User: Here are the sequences of a target and a nanobody designed against it.

The target, a DUF4258 domain-containing protein from Gammaproteobacteria: MYSRHAQQRMQQRGISSQAVEWLLDFGHADYHRGREIFFWSRKSLARLAQQTSISHQQCQRLRRHYLVLDDGEIVTVGHRTTHFKRDRH

The starting nanobody: EVQLVESGGGLVQAGGSLRLSCVASGITISESAMAWYRQPPGNERDWVATIIYYRIMYADSVKGRFTVSRDNAKNTLYLQMNSLEPEDTATYYCWDFRNAIWGQGTLVTVSS

In silico complex, binder last:
């Protein structure tokens, strides 16, 4: 289920339901501060590209997408910045 | 028109098992992310499980006791509930991510 905040972010950021579903299915998941963070790695995008008809341009758009799950609810959706690389725990 | 219809709820004793069904029409369930939620009496809906194409995720409270599966030929999502506890008493709903719709729900009552 999407929170209202996540729905607003999807609209504002142009992140489709399909992009969210791909991220949930293929994305790399990390547990961080009591929540799950889904994001793309090179390997997970390669798996997506092998199993779907996604274009190269779409893959480039997806690379920075992330989402945050809190107990099965999508509470945040957005574009990655470099600070996620440095998060610990 | 997209519809989800849950069934299989009922009264069961603690330690028992129950299988819930969610029959879909207007969508092909193998092509959409789907979820199970439950609403205990007087409380908000809680997430139970999510199934996408290749990944299934469970809430910690049901892990090892509940199993989600699909039957594509019947266009049906299942929730197998084992080792039921009174705390599992709730109305259970299936949810379709793509169309953002709920079913009507099916009541599960677990007596001690």
């Amino acid at each position: 289920m999407y929170s209202r905040h996540a729905q607003q972010r999807m609209q504002q950021r142009g992140i489709s339901s399909q992009a969210v579903e791909w991220l949930l299915d293929f994305g790399h998941a990390d547990y961080h501060r009591g929540r799950e963070i889904f994001f793309w790695s090179r390997k997970s995008l390669a798996r997506l590209a092998q199993q779907t008809s996604i274009s190269h341009q779409q893959c480039q758009r997806l690379r920075r997408h992330y989402l945050v799950l809190d107990d099965g609810e999508i509470v945040t959706v957005g574009h990655r910045t470099t600070h996620f690389k440095r998060d610990r725990h | 028109e997209v519809q989800l219809v849950e069934s299989g709820g009922g009264l069961v004793q603690a330690g028992g098992s129950l299988r819930l069904s969610c029959v879909a029409s207007g969508i092909t369930i193998s092509e959409s992310a789907m979820a199970w939620y439950r609403q205990p009496p007087g409380n908000e809906r809680d997430w139970v499980a999510t199934i996408i194409y290749y990944r299934i995720m469970y809430a910690d409270s049901v892990k090892g006791r509940f199993t989600v599966s699909r039957d594509n030929a019947k266009n049906t999502l299942y929730l197998q509930m084992n080792s039921l506890e009174p705390e599992d008493t709730a109305t259970y709903y299936c949810w379709d991510f793509r169309n953002a719709i709920w079913g009507q729900g099916t009541l599960v009552t677990v007596s001690s």

Where do they meet?

Model: The binder's CDR2 lies along target residues L24 to G27 and reaches Q51 and L69. Its CDR3 and framework gather around the target's M1 and Y2, with further contacts at Q18, E21, D71 and G72. Numbering is sequential along each chain, not an antibody scheme. All structures and binding effects here are model predictions, not experimental findings.

User: Weaker or stronger: the binder with Y54D, in CDR2?

Model: Weaker, by prediction. The binder's Y54 rests against target D25 and F26 and hydrogen-bonds to Q51, while the aspartate candidate has no reliable pose. Losing the ring and putting a negative charge beside D25 could both hurt. The starting design remains the baseline, the best so far, on which each candidate is built.

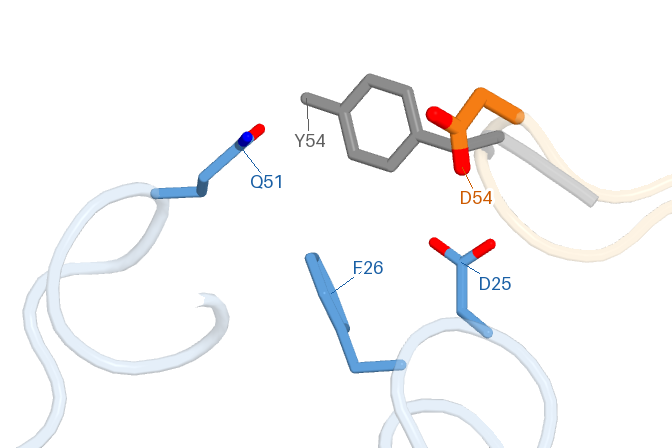
Y54D overlaid on the baseline pose near target D25, F26 and Q51, with the old side chain gray, the new one orange and target residues blue. Each close-up shows one of several predicted models, with close polar atoms joined by dashes; some don't hold up in repeat predictions, and the text doesn't count them.

User: Could R55S, next door, give the binder a tighter hold?

Model: No, a looser hold is predicted. The binder's R55 hydrogen-bonds to the backbone of target L24 and G27, and through its own backbone to D25. With serine, the placement is uncertain. Arginine's reach probably outweighs the cost of sitting near the target's positive R47.

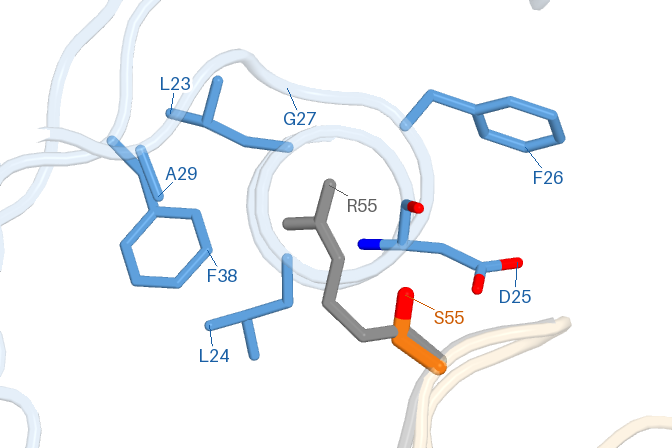
R55S overlaid on the baseline pose, with target L24, D25 and G27.

User: Is S32A in CDR1, together with I52L in CDR2, an upgrade or a downgrade?

Model: A predicted upgrade, and the new baseline. The binder's S32 only grazes target E21, and alanine makes no lasting contact. L52 sits against target L24 and D25, as isoleucine does. Leucine's shape may fit better, but the contacts don't explain the gain, and neither change can be credited alone.

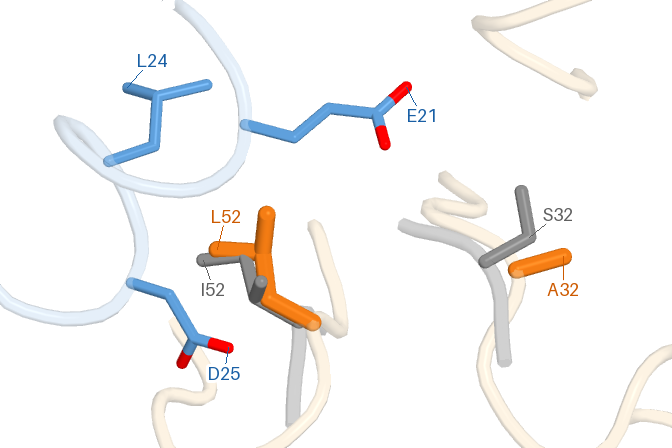
S32A and I52L, with target E21, L24 and D25.

User: Would the Y54Q candidate outcompete that baseline?

Model: No, it is expected to lose. Glutamine keeps the hydrogen bonds to target D25 and Q51 and still touches D25 and F26. It gives up the packing against Q51 that tyrosine has in this baseline. Although the binder's R55 is no longer close to target R47, the ring's broad surface seems to matter more.

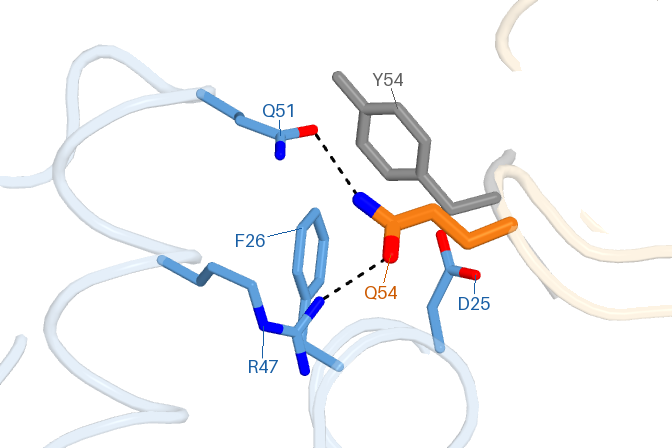
Y54Q, with target D25, F26, R47 and Q51.

User: Is the binder weaker or stronger with L52M?

Model: Neither, in the model, so leucine stays. Methionine keeps the contacts with target L24 and D25 and also reaches E21. The binder's R55 gains a hydrogen bond to the D25 backbone, but its M57 loses contact with target L69. These shifts may cancel.

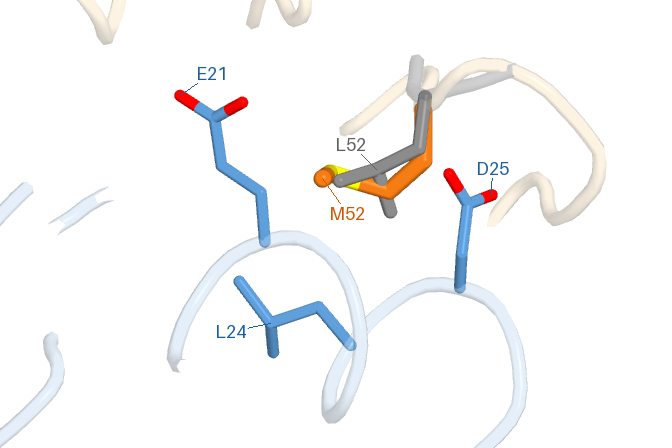
L52M, with target E21, L24 and D25.

User: Could Y53G, in CDR2, tighten the hold?

Model: No, the predicted hold is far looser. In the baseline, the binder's Y53 engages target D25 only through a backbone hydrogen bond. Glycine could make that bond too, yet no dependable pose emerges. Its flexibility may unsettle the loop.

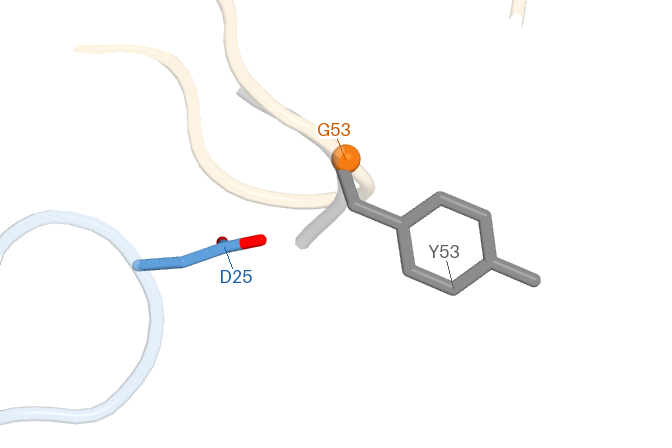
Y53G overlaid on the baseline pose, with target D25.

User: Do Y54T and R55Y together make an upgrade or a downgrade?

Model: A large predicted downgrade, with no trustworthy pose. The pair removes both the ring lying on target D25, F26 and Q51 and the arginine that bonds to the backbone of L24 and G27. Either loss could contribute.

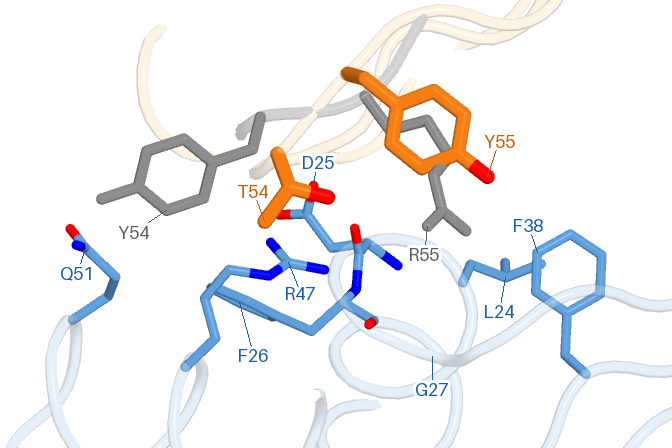
Y54T and R55Y overlaid on the baseline pose, with target L24 to G27 and Q51.

User: Would Y54D, made on the current baseline, outcompete it?

Model: No, it is predicted to lose heavily. The model again cannot place the binder with confidence. Having A32 and L52 in the binder apparently does not make up for trading the ring for an acid beside target D25.

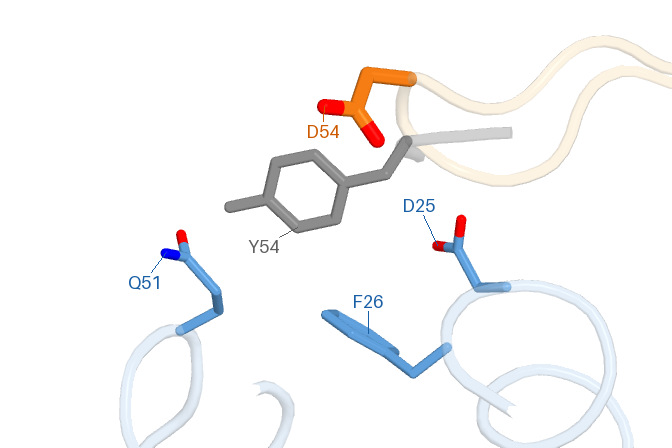
Y54D overlaid on the baseline pose, with target D25, F26 and Q51.

User: Weaker or stronger with M57A, in CDR2?

Model: Much weaker, the model predicts. The binder's M57 leans on target L69, and with alanine the pose becomes uncertain. A lone methyl group is probably too short to reach that hydrophobic surface.

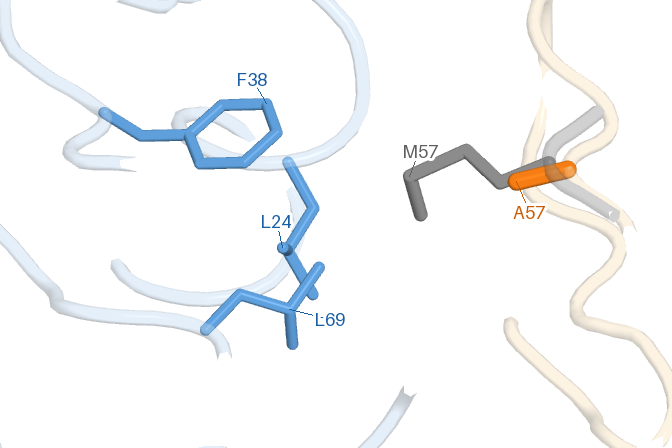
M57A, with target L24, F38 and L69.

User: Could A33F in CDR1, combined with L52Y, give a tighter hold?

Model: No, a much looser one is computed, without a convincing pose. The binder's A33 fits against target E21, and its L52 against L24 and D25. Two aromatic rings may crowd this helix, though their separate effects are unknown.

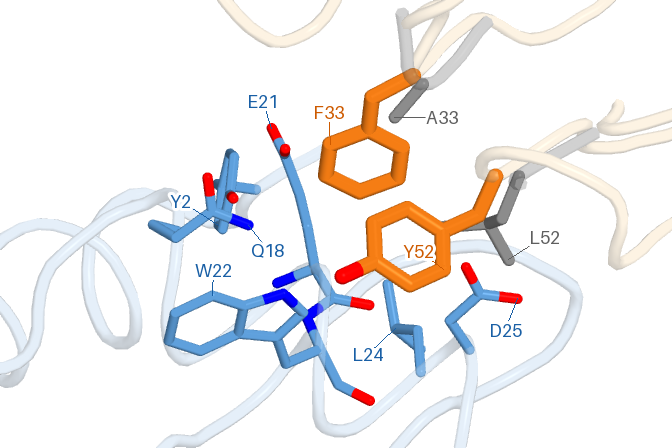
A33F and L52Y overlaid on the baseline pose, with target E21, L24 and D25.

User: For binding, is Y54L an upgrade or a downgrade?

Model: A downgrade, as modelled. Leucine keeps the backbone hydrogen bond to target D25 and the packing on D25 and F26, but loses Q51 entirely. An extra bond from the binder's R55 to the D25 backbone does not compensate. Tyrosine seems to suit this spot by offering both a flat ring and a polar tip.

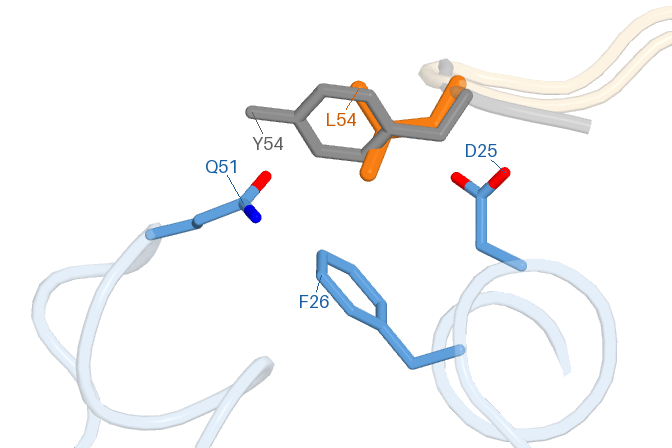
Y54L, with target D25, F26 and Q51.

User: Would F97L, in CDR3, outcompete the baseline?

Model: Yes, by prediction it would, so it becomes the baseline. The binder's F97 touches target Y2, whereas leucine touches both M1 and Y2. The smaller, branched side chain may nestle better against the target's N-terminus, even though the binder's Y37 loses its hydrogen bond to the backbone of target G72.

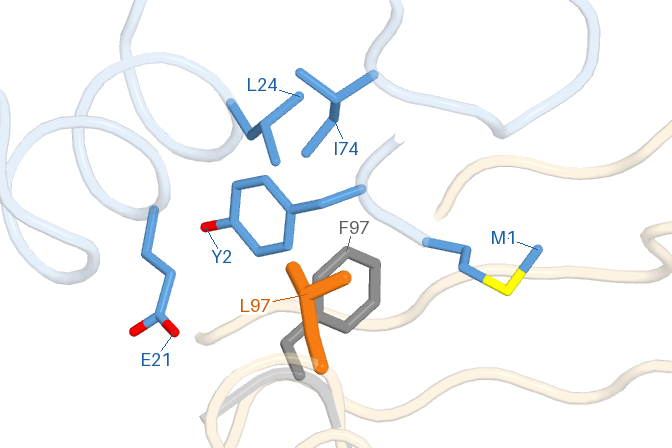
F97L, with target M1, Y2 and I74.

User: Weaker or stronger with A59R, in CDR2?

Model: Neither; predicted binding is about the same, and alanine stays. The binder's A59 just brushes target D71, while arginine forms a salt bridge with it. The cost of shedding water and fixing a long side chain in place may offset that attraction.

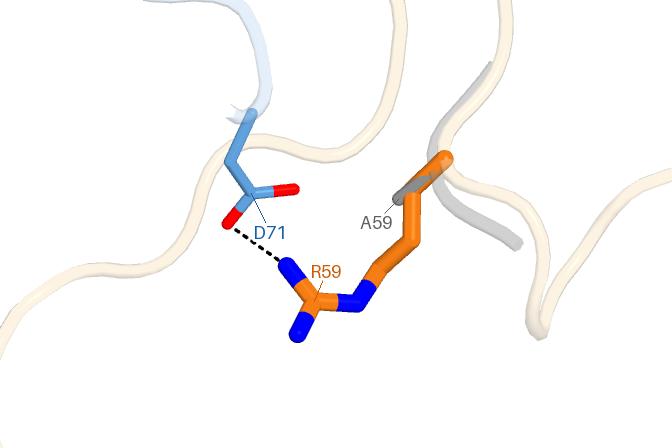
A59R, with target D71.

User: Could Y54E with M57S hold the target more tightly?

Model: No, the expected hold is far looser, and the pose is unresolved. Glutamate replaces the ring with a negative charge near target D25, while serine removes the hydrophobic reach toward target L69. Both may share the blame.

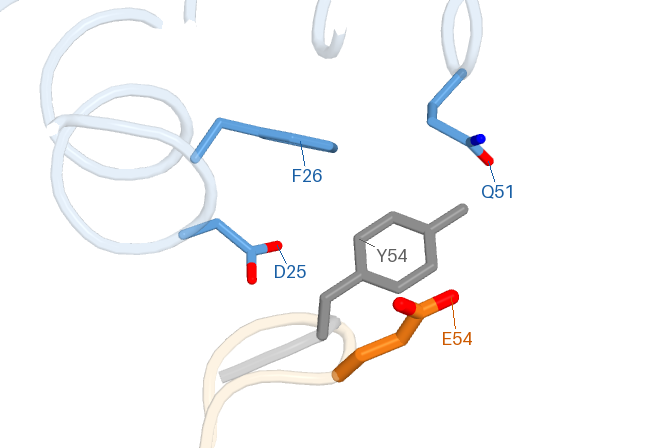
Y54E overlaid on the baseline pose, with target D25, F26 and Q51.

User: Is M57N by itself an upgrade or a downgrade?

Model: A steep downgrade in the prediction, with no reliable placement. Asparagine is shorter than methionine and polar, so it is probably a poor partner for target L69. Together with the alanine result, this suggests the position needs a long, nonpolar side chain.

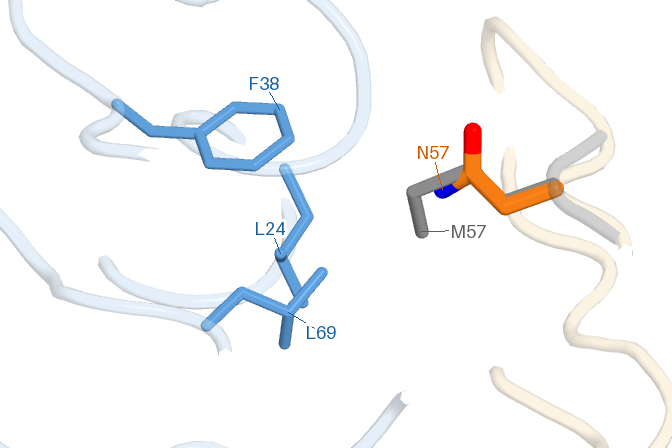
M57N overlaid on the baseline pose, with target L24, F38 and L69.

User: Would the Y53V candidate outcompete the baseline?

Model: Yes, the model favors it, and it is carried forward. Valine keeps tyrosine's backbone hydrogen bond to target D25, and the binder's R55 gains one to the D25 backbone. That extra bond also appears in candidates that do not improve, so it is an incomplete explanation. Branched valine may steady the loop where glycine would loosen it.

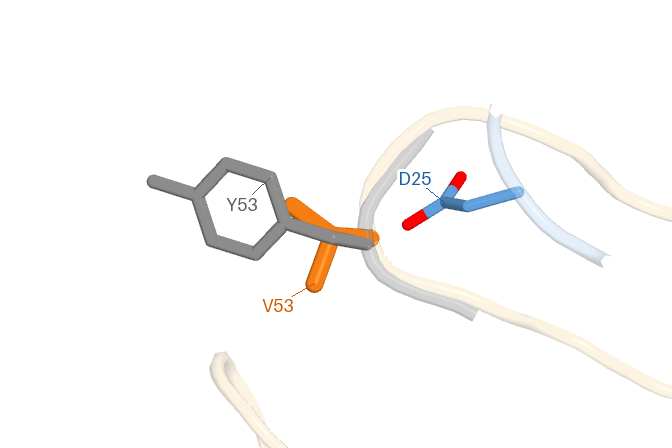
Y53V, with target D25.

User: Weaker or stronger with V53T and M57V together?

Model: Far weaker, by prediction, with no credible pose. In the baseline, the binder's V53 bonds to target D25 through its backbone, and its M57 touches target F38 and L69. Shortening residue 57 is a plausible cause, given the other changes there, but threonine's effect is not isolated.

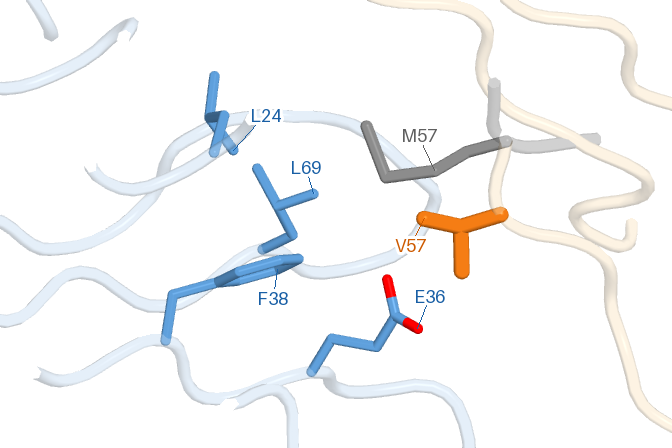
M57V, with target L24, E36, F38 and L69.

User: Which design is best overall?

Model: The one carrying S32A, I52L, Y53V and F97L. It is predicted to bind far better than the starting design, and its modelled interface is confident.

Its sequence: EVQLVESGGGLVQAGGSLRLSCVASGITISEAAMAWYRQPPGNERDWVATILVYRIMYADSVKGRFTVSRDNAKNTLYLQMNSLEPEDTATYYCWDLRNAIWGQGTLVTVSS

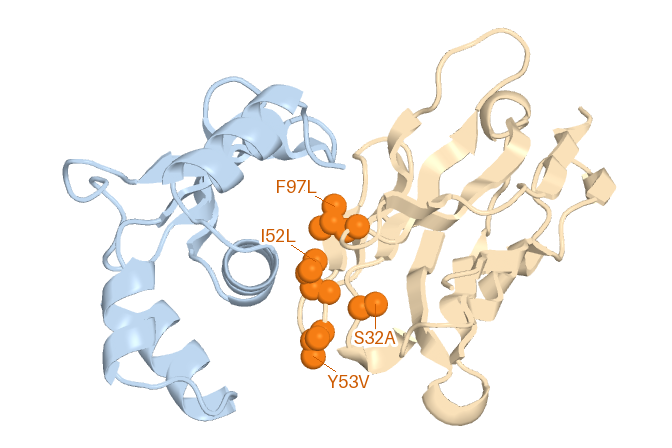
The final complex, with the target pale blue, the binder pale orange and side chains that differ from the start as orange spheres.

User: What does this target want from a binder?

Model: The predictions favor a CDR2 whose backbone at positions 53 to 55 hydrogen-bonds to target D25. They favor leucine or methionine at 52 against target L24, valine at 53, and tyrosine at 54 to cover target F26 and bond to Q51. Arginine suits 55, where it reaches the target backbone at L24, D25 and G27, and methionine suits 57, against target F38 and L69.

Leucine is preferred to phenylalanine at binder position 97, where it meets target M1, Y2 and I74. The binder's Y37, W95 and W102 also surround M1, its W47 covers target D71 and G72, and its R98 pairs with target E21, though no candidate tests those binder positions.

The predictions argue against glycine at 53, replacing the tyrosine at 54 (especially with an acid), shortening 55, short or polar side chains at 57, and aromatic rings at 33 and 52 together. An added salt bridge to target D71 brings no clear predicted benefit.